Side-chain requirements for a nanobody against holo-[acyl-carrier-protein] synthase

Target, holo-[acyl-carrier-protein] synthase from Bacillota: MELRNGMDLVEVDRIARAMETGPFLRRFFSPEEQAYFLLRKQAPQTVAANFAAKEAFAKAMGTGVRGFALREVAVLRDPLGRPYLALSGRAAALGEGWRFAVSLTHTQTTAGAVITAWKE

Starting nanobody (VHH): QVQLQESGGGLVQAGGSLRLSCAASGTVSSIIIYGWYRQAPGKERELVAGIDNSGDTGYADSVKSRFTISRDNAKNTVYLQMNSLKPEDTAVYYCAAFANRPRLKTYWGQGTQVTVSS

Modelled complex:
Amino acid sequence: MELRNGMDLVEVDRIARAMETGPFLRRFFSPEEQAYFLLRKQAPQTVAANFAAKEAFAKAMGTGVRGFALREVAVLRDPLGRPYLALSGRAAALGEGWRFAVSLTHTQTTAGAVITAWKE
Amino acid sequence: QVQLQESGGGLVQAGGSLRLSCAASGTVSSIIIYGWYRQAPGKERELVAGIDNSGDTGYADSVKSRFTISRDNAKNTVYLQMNSLKPEDTAVYYCAAFANRPRLKTYWGQGTQVTVSS
Repeated sequence: MELRNGMDLVEVDRIARAMETGPFLRRFFSPEEQAYFLLRKQAPQTVAANFAAKEAFAKAMGTGVRGFALREVAVLRDPLGRPYLALSGRAAALGEGWRFAVSLTHTQTTAGAVITAWKE
Repeated sequence: QVQLQESGGGLVQAGGSLRLSCAASGTVSSIIIYGWYRQAPGKERELVAGIDNSGDTGYADSVKSRFTISRDNAKNTVYLQMNSLKPEDTAVYYCAAFANRPRLKTYWGQGTQVTVSS
């Protein structure tokens, strides 16, 4: 079994300010993520946590944010509210053969994400 | 598979109202969120309103208080009531459904044109 980890922290205020620009959500988040944020009243902590998870994915795969768009790493919730990754495009190609676990957290000022990736 | 069909678009004068409908068919029990998106000429598609299975709703700031999303589960239909329409609301409006079975998938309707004249 091969195992990799990635982690990222994101300042919530940076995300809140970025959200004030029109294209930020459309550029970096999938349509599914955008709908989820809307239902969560566009809470900056929620958006920041999803953003941190995309960065954590890039770190776990060892590529940084090269060769795929961050919106291709959608961070979604199952019916029990648990976060998971839905990959598309180049991110899906990079993640082929890998399984992922996602954990999200935040304070009032900081959001964080941990990605664990493994293959048998 | 989910199919979505929008209706109710048209030409209306500024200040007027329209009600859009989105009828869903197929494996509708898998849908967890409905959304309305719009795309104006030369612009990217943007989220306008969303509603989930518990009936919670959310709205973009540009349409808050003027638009109301609702659903009728018996008819598998989602509505967008658009009041106090402005010329900047002119766009093709798309219904979207986000289904979570077996994986999350997004389904789009073909769109309905809304044109608001001054």

The starting site centred on the target helix running from Pro31 to Leu39, with residues numbered sequentially along each chain rather than by an antibody scheme. From the binder's framework, Tyr37 and Trp108 lay against target Pro31, and Leu47 covered target Gln34, Ala35 and Leu38. Ile33 in CDR1 and Asp52 in CDR2 met target Leu39, while binder Thr57 made a backbone hydrogen bond to target Lys41. In CDR3, Phe98, Leu104 and Thr106 gathered around target Glu32.

All structures and binding effects described here were computed, and however plausible, none was measured. In each round, edits were made to the best design so far, called the current lead, and judged against it.

1. With G58Y/L104A, computed binding went down sharply. Binder Gly58 in CDR2 had grazed target Leu38 and Leu39, and binder Leu104 had rested on target Glu32 and Leu76. The variant could not be placed reliably, so the effects of adding bulk at one site and removing it at the other could not be separated. The starting design remained the current lead.

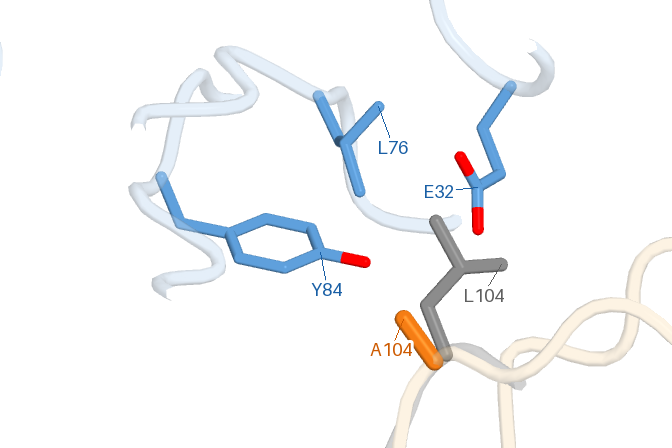
L104A is laid onto the earlier pose beside target Glu32, Leu76 and Tyr84, with the old side chain gray, the new one orange and target residues blue. Throughout, dashed lines are the polar contacts of just the one model drawn; the text counts only contacts that most of the models share.

2. G58Y alone greatly reduced predicted binding and was discarded. Again no trustworthy pose emerged. The tyrosine was thus sufficient for a large loss, perhaps because a ring could not fit where glycine had approached target Leu38 and Leu39.

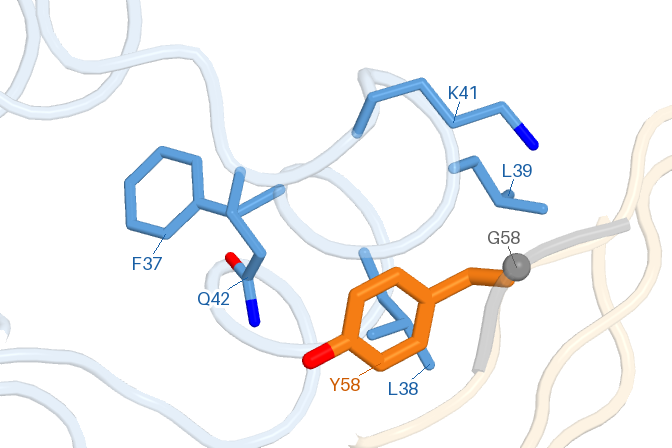
G58Y is laid onto the earlier pose near target Leu38, Leu39 and Lys41.

3. P102Y improved predicted binding and entered the current lead. Neither proline nor tyrosine at this CDR3 position held a persistent contact with the target, so the contacts did not explain the gain. Releasing proline's backbone constraint may have let the loop settle differently.

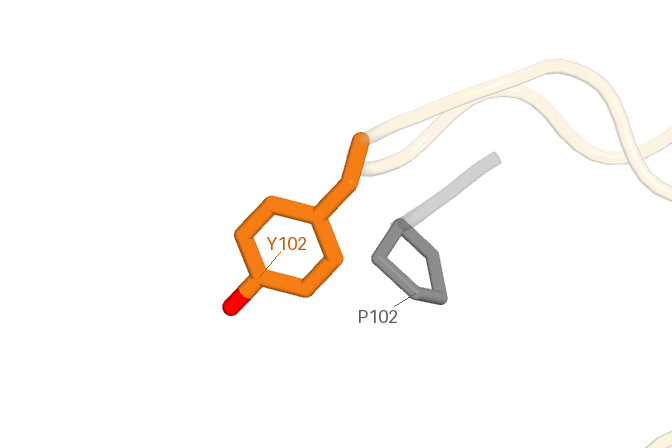
P102Y is shown with no target residue close enough to draw.

4. The predicted effect of I33Y/L104K was negative, and neither edit was kept. Binder Tyr33 retained target Leu39, added Ala35 and Tyr36, and hydrogen-bonded to the backbone of target Glu32. Binder Lys104, however, lost leucine's packing against target Glu32 and Leu76 and its backbone hydrogen bond to Tyr84. Losing this hydrophobic anchor plausibly outweighed the new contacts.

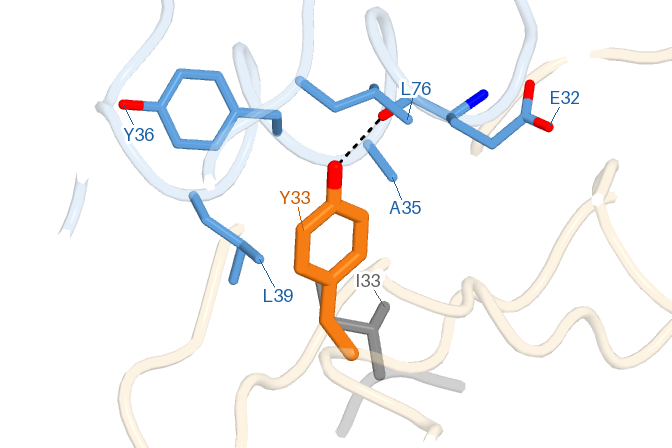
I33Y is shown with target Glu32, Ala35, Tyr36 and Leu39.

5. G50L sent computed binding steeply down and was rejected. Where this CDR2 glycine had only skimmed target Leu38 and Leu39, leucine pressed against both and against Ala35. Binder Glu44 gained a salt bridge to target Arg71, but binder Leu104 left target Leu76. The added bulk may have displaced the binder from a close fit on the helix.

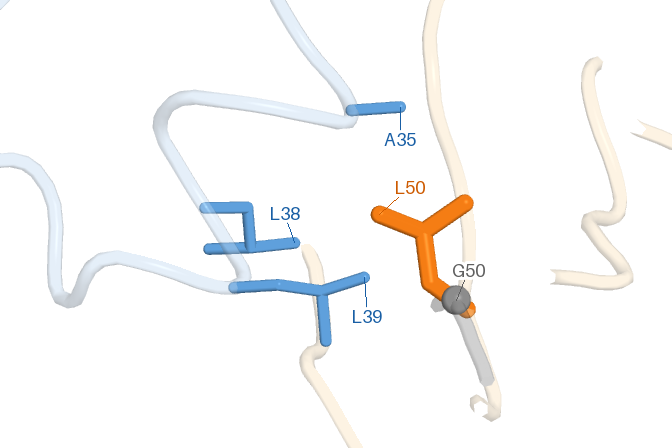
G50L is shown with target Ala35, Leu38 and Leu39.

6. With D56E/L104I, computed binding went up, and both edits were carried forward. Binder position 56 in CDR2 stayed in marginal contact with target Leu39. Binder Ile104 kept the packing on target Leu76 and the backbone bond to Tyr84 but no longer met Glu32, while binder Glu44 came against target Arg71. Isoleucine may have suited the target's strands better, although neither edit was tested alone.

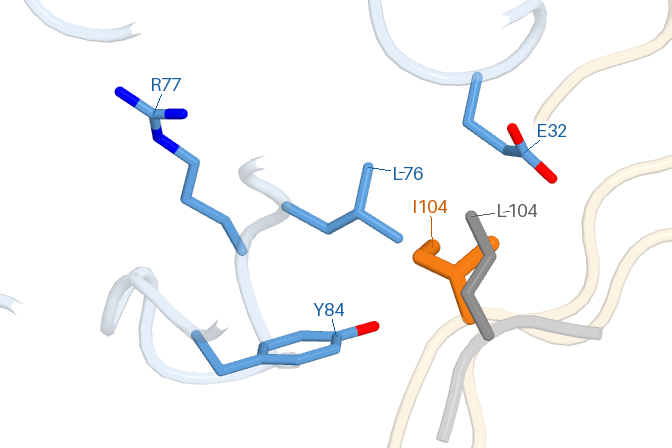
L104I is shown near target Glu32, Leu76, Arg77 and Tyr84.

7. E56D/T106D reduced predicted binding, leaving the current lead in place. The reversion at binder position 56 still only brushed target Leu39. Binder Thr106 had hydrogen-bonded to target Glu32, whereas aspartate set a negative charge beside that carboxylate. Repulsion in this pose was a likely contributor.

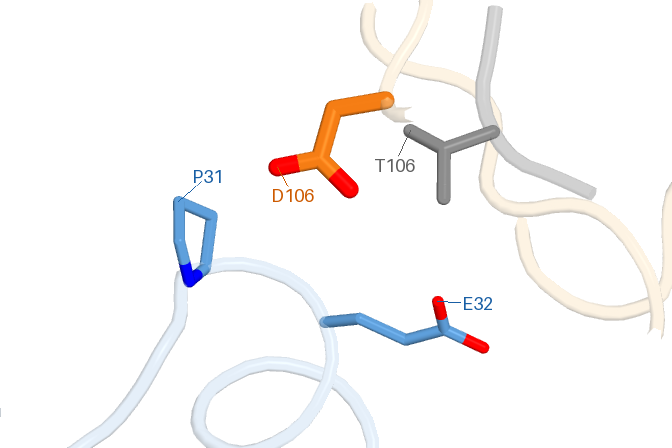
T106D is shown beside target Pro31 and Glu32.

8. I51S/Y59W/R103F had a strongly negative predicted effect and was set aside. CDR2 positions 51 and 59 remained at the fringes of target Leu39 and Leu38, respectively. In CDR3, Arg103 had leaned on target Tyr84, but phenylalanine found no lasting partner. That loss may have mattered, as may placing serine at a position that usually supports the nanobody core.

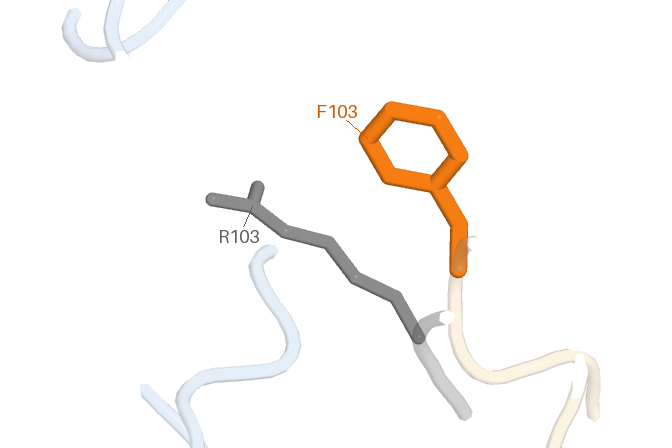
R103F is shown with the old binder laid onto the new pose and no target residue near enough to draw.

9. Predicted binding was greatly reduced by I33M/R103Q, which was not retained. Binder Met33 extended from target Leu39 to Ala35 and Tyr36, while binder Gln103 lost arginine's contact with target Tyr84. Binder Asn100 gained a hydrogen bond to that tyrosine, but binder Glu44 parted from target Arg26 and Arg71. A second loss involving Arg103 suggested that the arginine was useful.

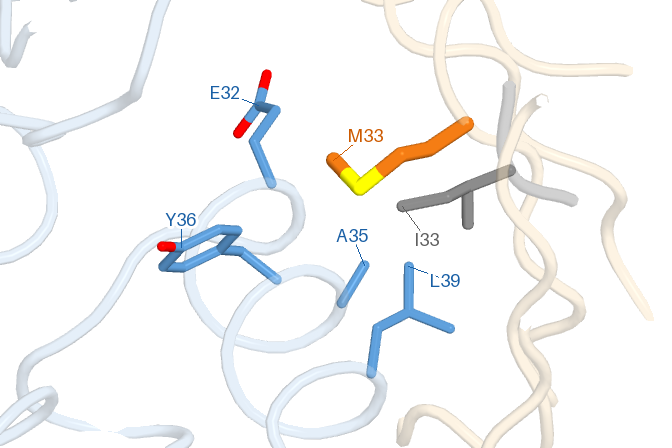
I33M is shown with target Glu32, Ala35, Tyr36 and Leu39.

10. Computed binding went far down with G58V/Y59I/F98H, and the current lead stood. Binder Gly58 and Tyr59 had lightly touched the helix, and binder Phe98 had covered target Glu32 and Ala35. No dependable pose was available for comparison. Bulk at position 58 was again suspect, though the more polar histidine or the edit at 59 could also have contributed.

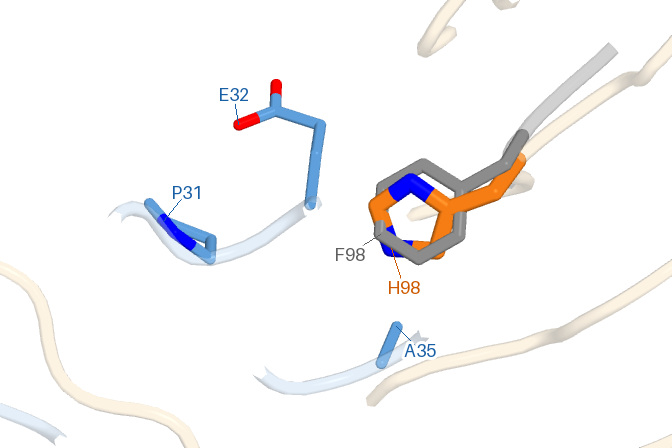
F98H is shown near target Pro31, Glu32 and Ala35.

11. For the CDR3 edits F98Y/N100D/R101K, the predicted effect was strongly negative, and all were dropped. Binder Tyr98 kept phenylalanine's contacts and added target Pro31. Binder Asp100 stayed against target Pro79, which binder position 101 no longer grazed. These modest changes explained little, although binder Glu44 also lost its salt bridge to target Arg26.

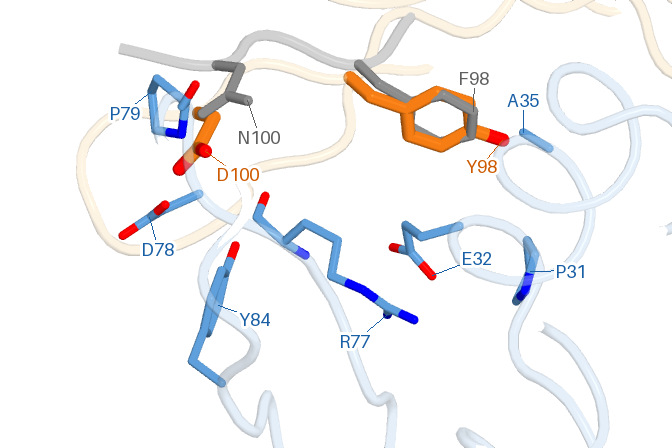
F98Y/N100D is shown with target Pro31, Glu32, Ala35 and Pro79.

12. D52M/Y59F left predicted binding essentially unchanged and was not adopted. Binder Met52 sat more fully on target Leu39 than aspartate had, and binder Phe59, like tyrosine, hardly reached target Leu38. Binder Arg45 gained a backbone hydrogen bond to target Arg71. The more hydrophobic CDR2 pair appeared tolerable without offering an advantage.

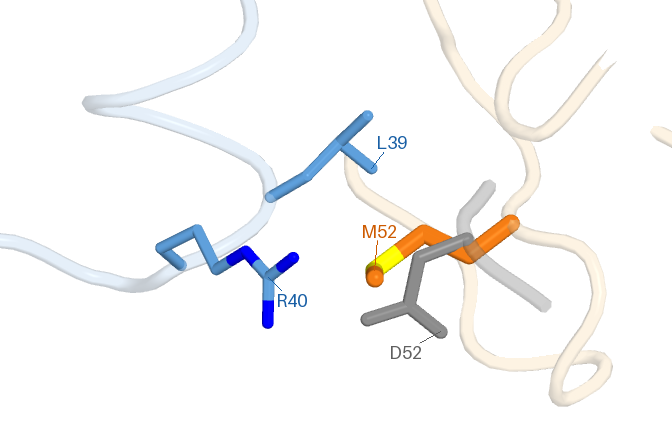
D52M is shown beside target Leu39 and Arg40.

13. With I51L/R103L, predicted binding was much reduced, and the pair was rejected. Binder position 51 remained peripheral to target Leu39, while binder Leu103 kept only a trace of arginine's contact with target Tyr84. Each replacement of Arg103 had accompanied a large loss, but always alongside other edits.

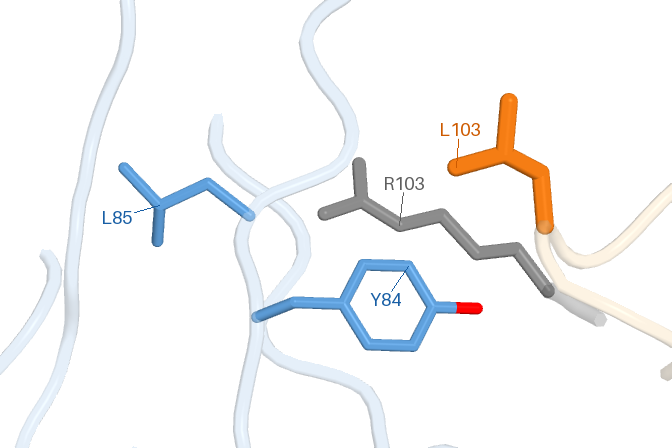
R103L is shown near target Tyr84 and Leu85.

14. I32N alone drove computed binding sharply down and was not kept. Neither side chain at this CDR1 position engaged the target consistently. Elsewhere, binder Glu44 lost target Arg26 and Arg71, while binder Phe98 gained target Pro31 and binder Arg101 gained a backbone bond to target Tyr84. The cost was probably indirect, perhaps through altered loop packing.

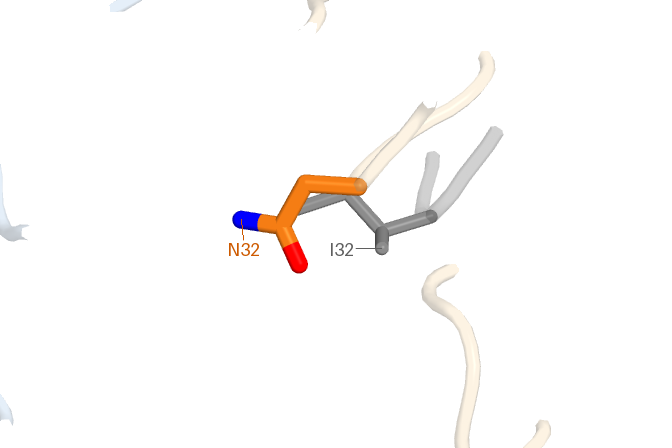
I32N is shown with no target residue within drawing distance.

15. I32N/N100S/T106E greatly improved predicted binding and became the current lead. The pose shifted, and binder Asn32 now hydrogen-bonded to target Glu32. Binder Ser100 exchanged asparagine's packing on target Pro79 for a hydrogen bond to Glu32 and backbone bonds to Glu32 and Tyr84. Binder Glu106 gave up threonine's bond to target Glu32 and lay against Pro31, while binder Ile33 spread onto target Ala35 and Tyr36. Since I32N alone had been unfavorable, the edits seemed to cooperate, placing neutral donors around the target carboxylate while the new acid packed elsewhere.

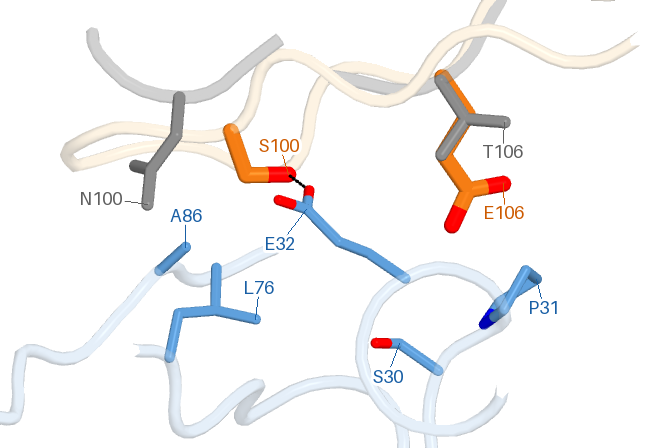
N100S/T106E is shown near target Ser30, Pro31, Glu32 and Leu76, with the old binder laid onto the new pose.

16. The predicted effect of I51V/T57G was about neutral, so the current lead was retained. Binder Val51 stayed at the edge of target Leu39. Binder Gly57 lost threonine's backbone hydrogen bond to target Lys41, while binder Tyr37 regained packing on target Pro31 that had lapsed in the previous round. The bond appeared dispensable in this combination.

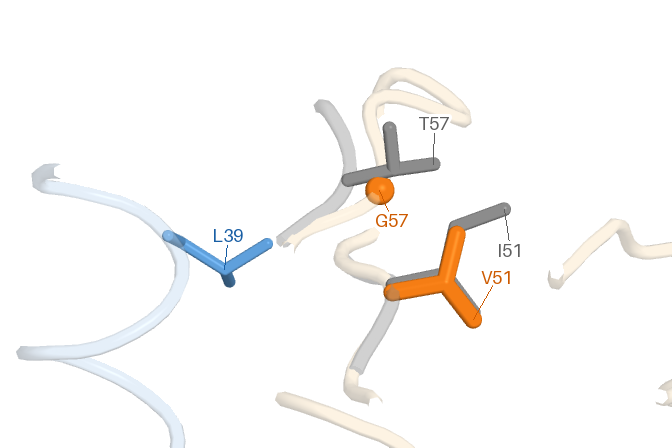
I51V/T57G is shown with target Leu39.

17. Computed binding went down with I31V/N32R/N53R, and none of the edits was carried forward. Binder positions 31 and 53 had no stable target contact before or after. Binder Arg32 hydrogen-bonded to target Tyr84 instead of Glu32. Despite its complementary charge, arginine may have been too long to take asparagine's place at the carboxylate.

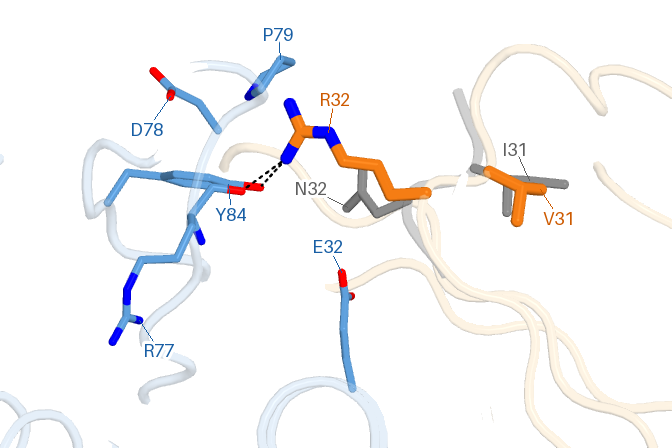
I31V/N32R is shown near target Glu32, Asp78, Pro79 and Tyr84.

18. G50I/A99G reduced predicted binding and was discarded. CDR3 position 99 still scarcely met target Glu32. Binder Ile50 packed against target Ala35, Leu38 and Leu39, going well beyond glycine's light contact. However, binder Ile33 lost target Tyr36, binder Leu47 lost target Gln34, and binder Tyr37 lost its hydrogen bond to the target Pro31 backbone. As with leucine, bulk here seemed to disturb the surrounding fit.

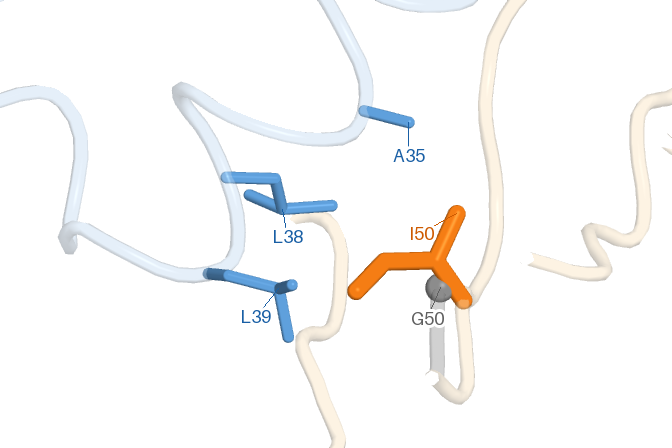
G50I is shown with target Ala35, Leu38 and Leu39.

The best design overall came from round 15 and carried I32N/D56E/N100S/P102Y/L104I/T106E. Its predicted binding was greatly improved over the start, and its interface was modelled with confidence.

Final nanobody: QVQLQESGGGLVQAGGSLRLSCAASGTVSSINIYGWYRQAPGKERELVAGIDNSGETGYADSVKSRFTISRDNAKNTVYLQMNSLKPEDTAVYYCAAFASRYRIKEYWGQGTQVTVSS

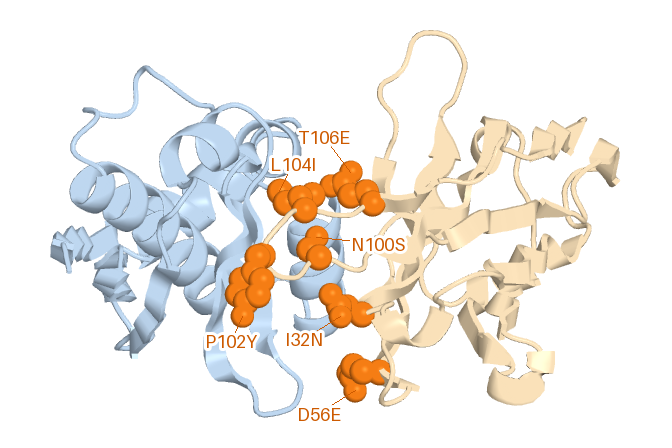
The final complex is shown with the target pale blue, the binder pale orange and side chains that differ from the start as orange spheres.

Taken together, the predictions favored a close, largely hydrophobic fit along the target helix, supplied by binder Ile33, Leu47, Phe98 and Trp108, with Tyr37 bonding to the backbone of target Pro31. At target Glu32 they favored short, neutral hydrogen-bond donors, binder Asn32 and Ser100, introduced together with Glu106. On the target's strands they favored an aliphatic side chain at binder position 104. In the final model, this isoleucine packed against target Glu72, Ala74, Ala86, Leu87 and Ser88, and both it and binder Tyr102 paired with the backbone of target Leu87. Binder Arg103, which ended against target Ala92, appeared worth preserving, although it was never tested alone.

The predictions disfavored bulky replacements for binder Gly50 and Gly58. Less certainly, because other edits accompanied them, they also disfavored lysine at binder position 104, arginine at 32, and aspartate at 106 where it faced target Glu32. Added contacts at one position did not reliably improve computed binding when the surrounding fit was disturbed.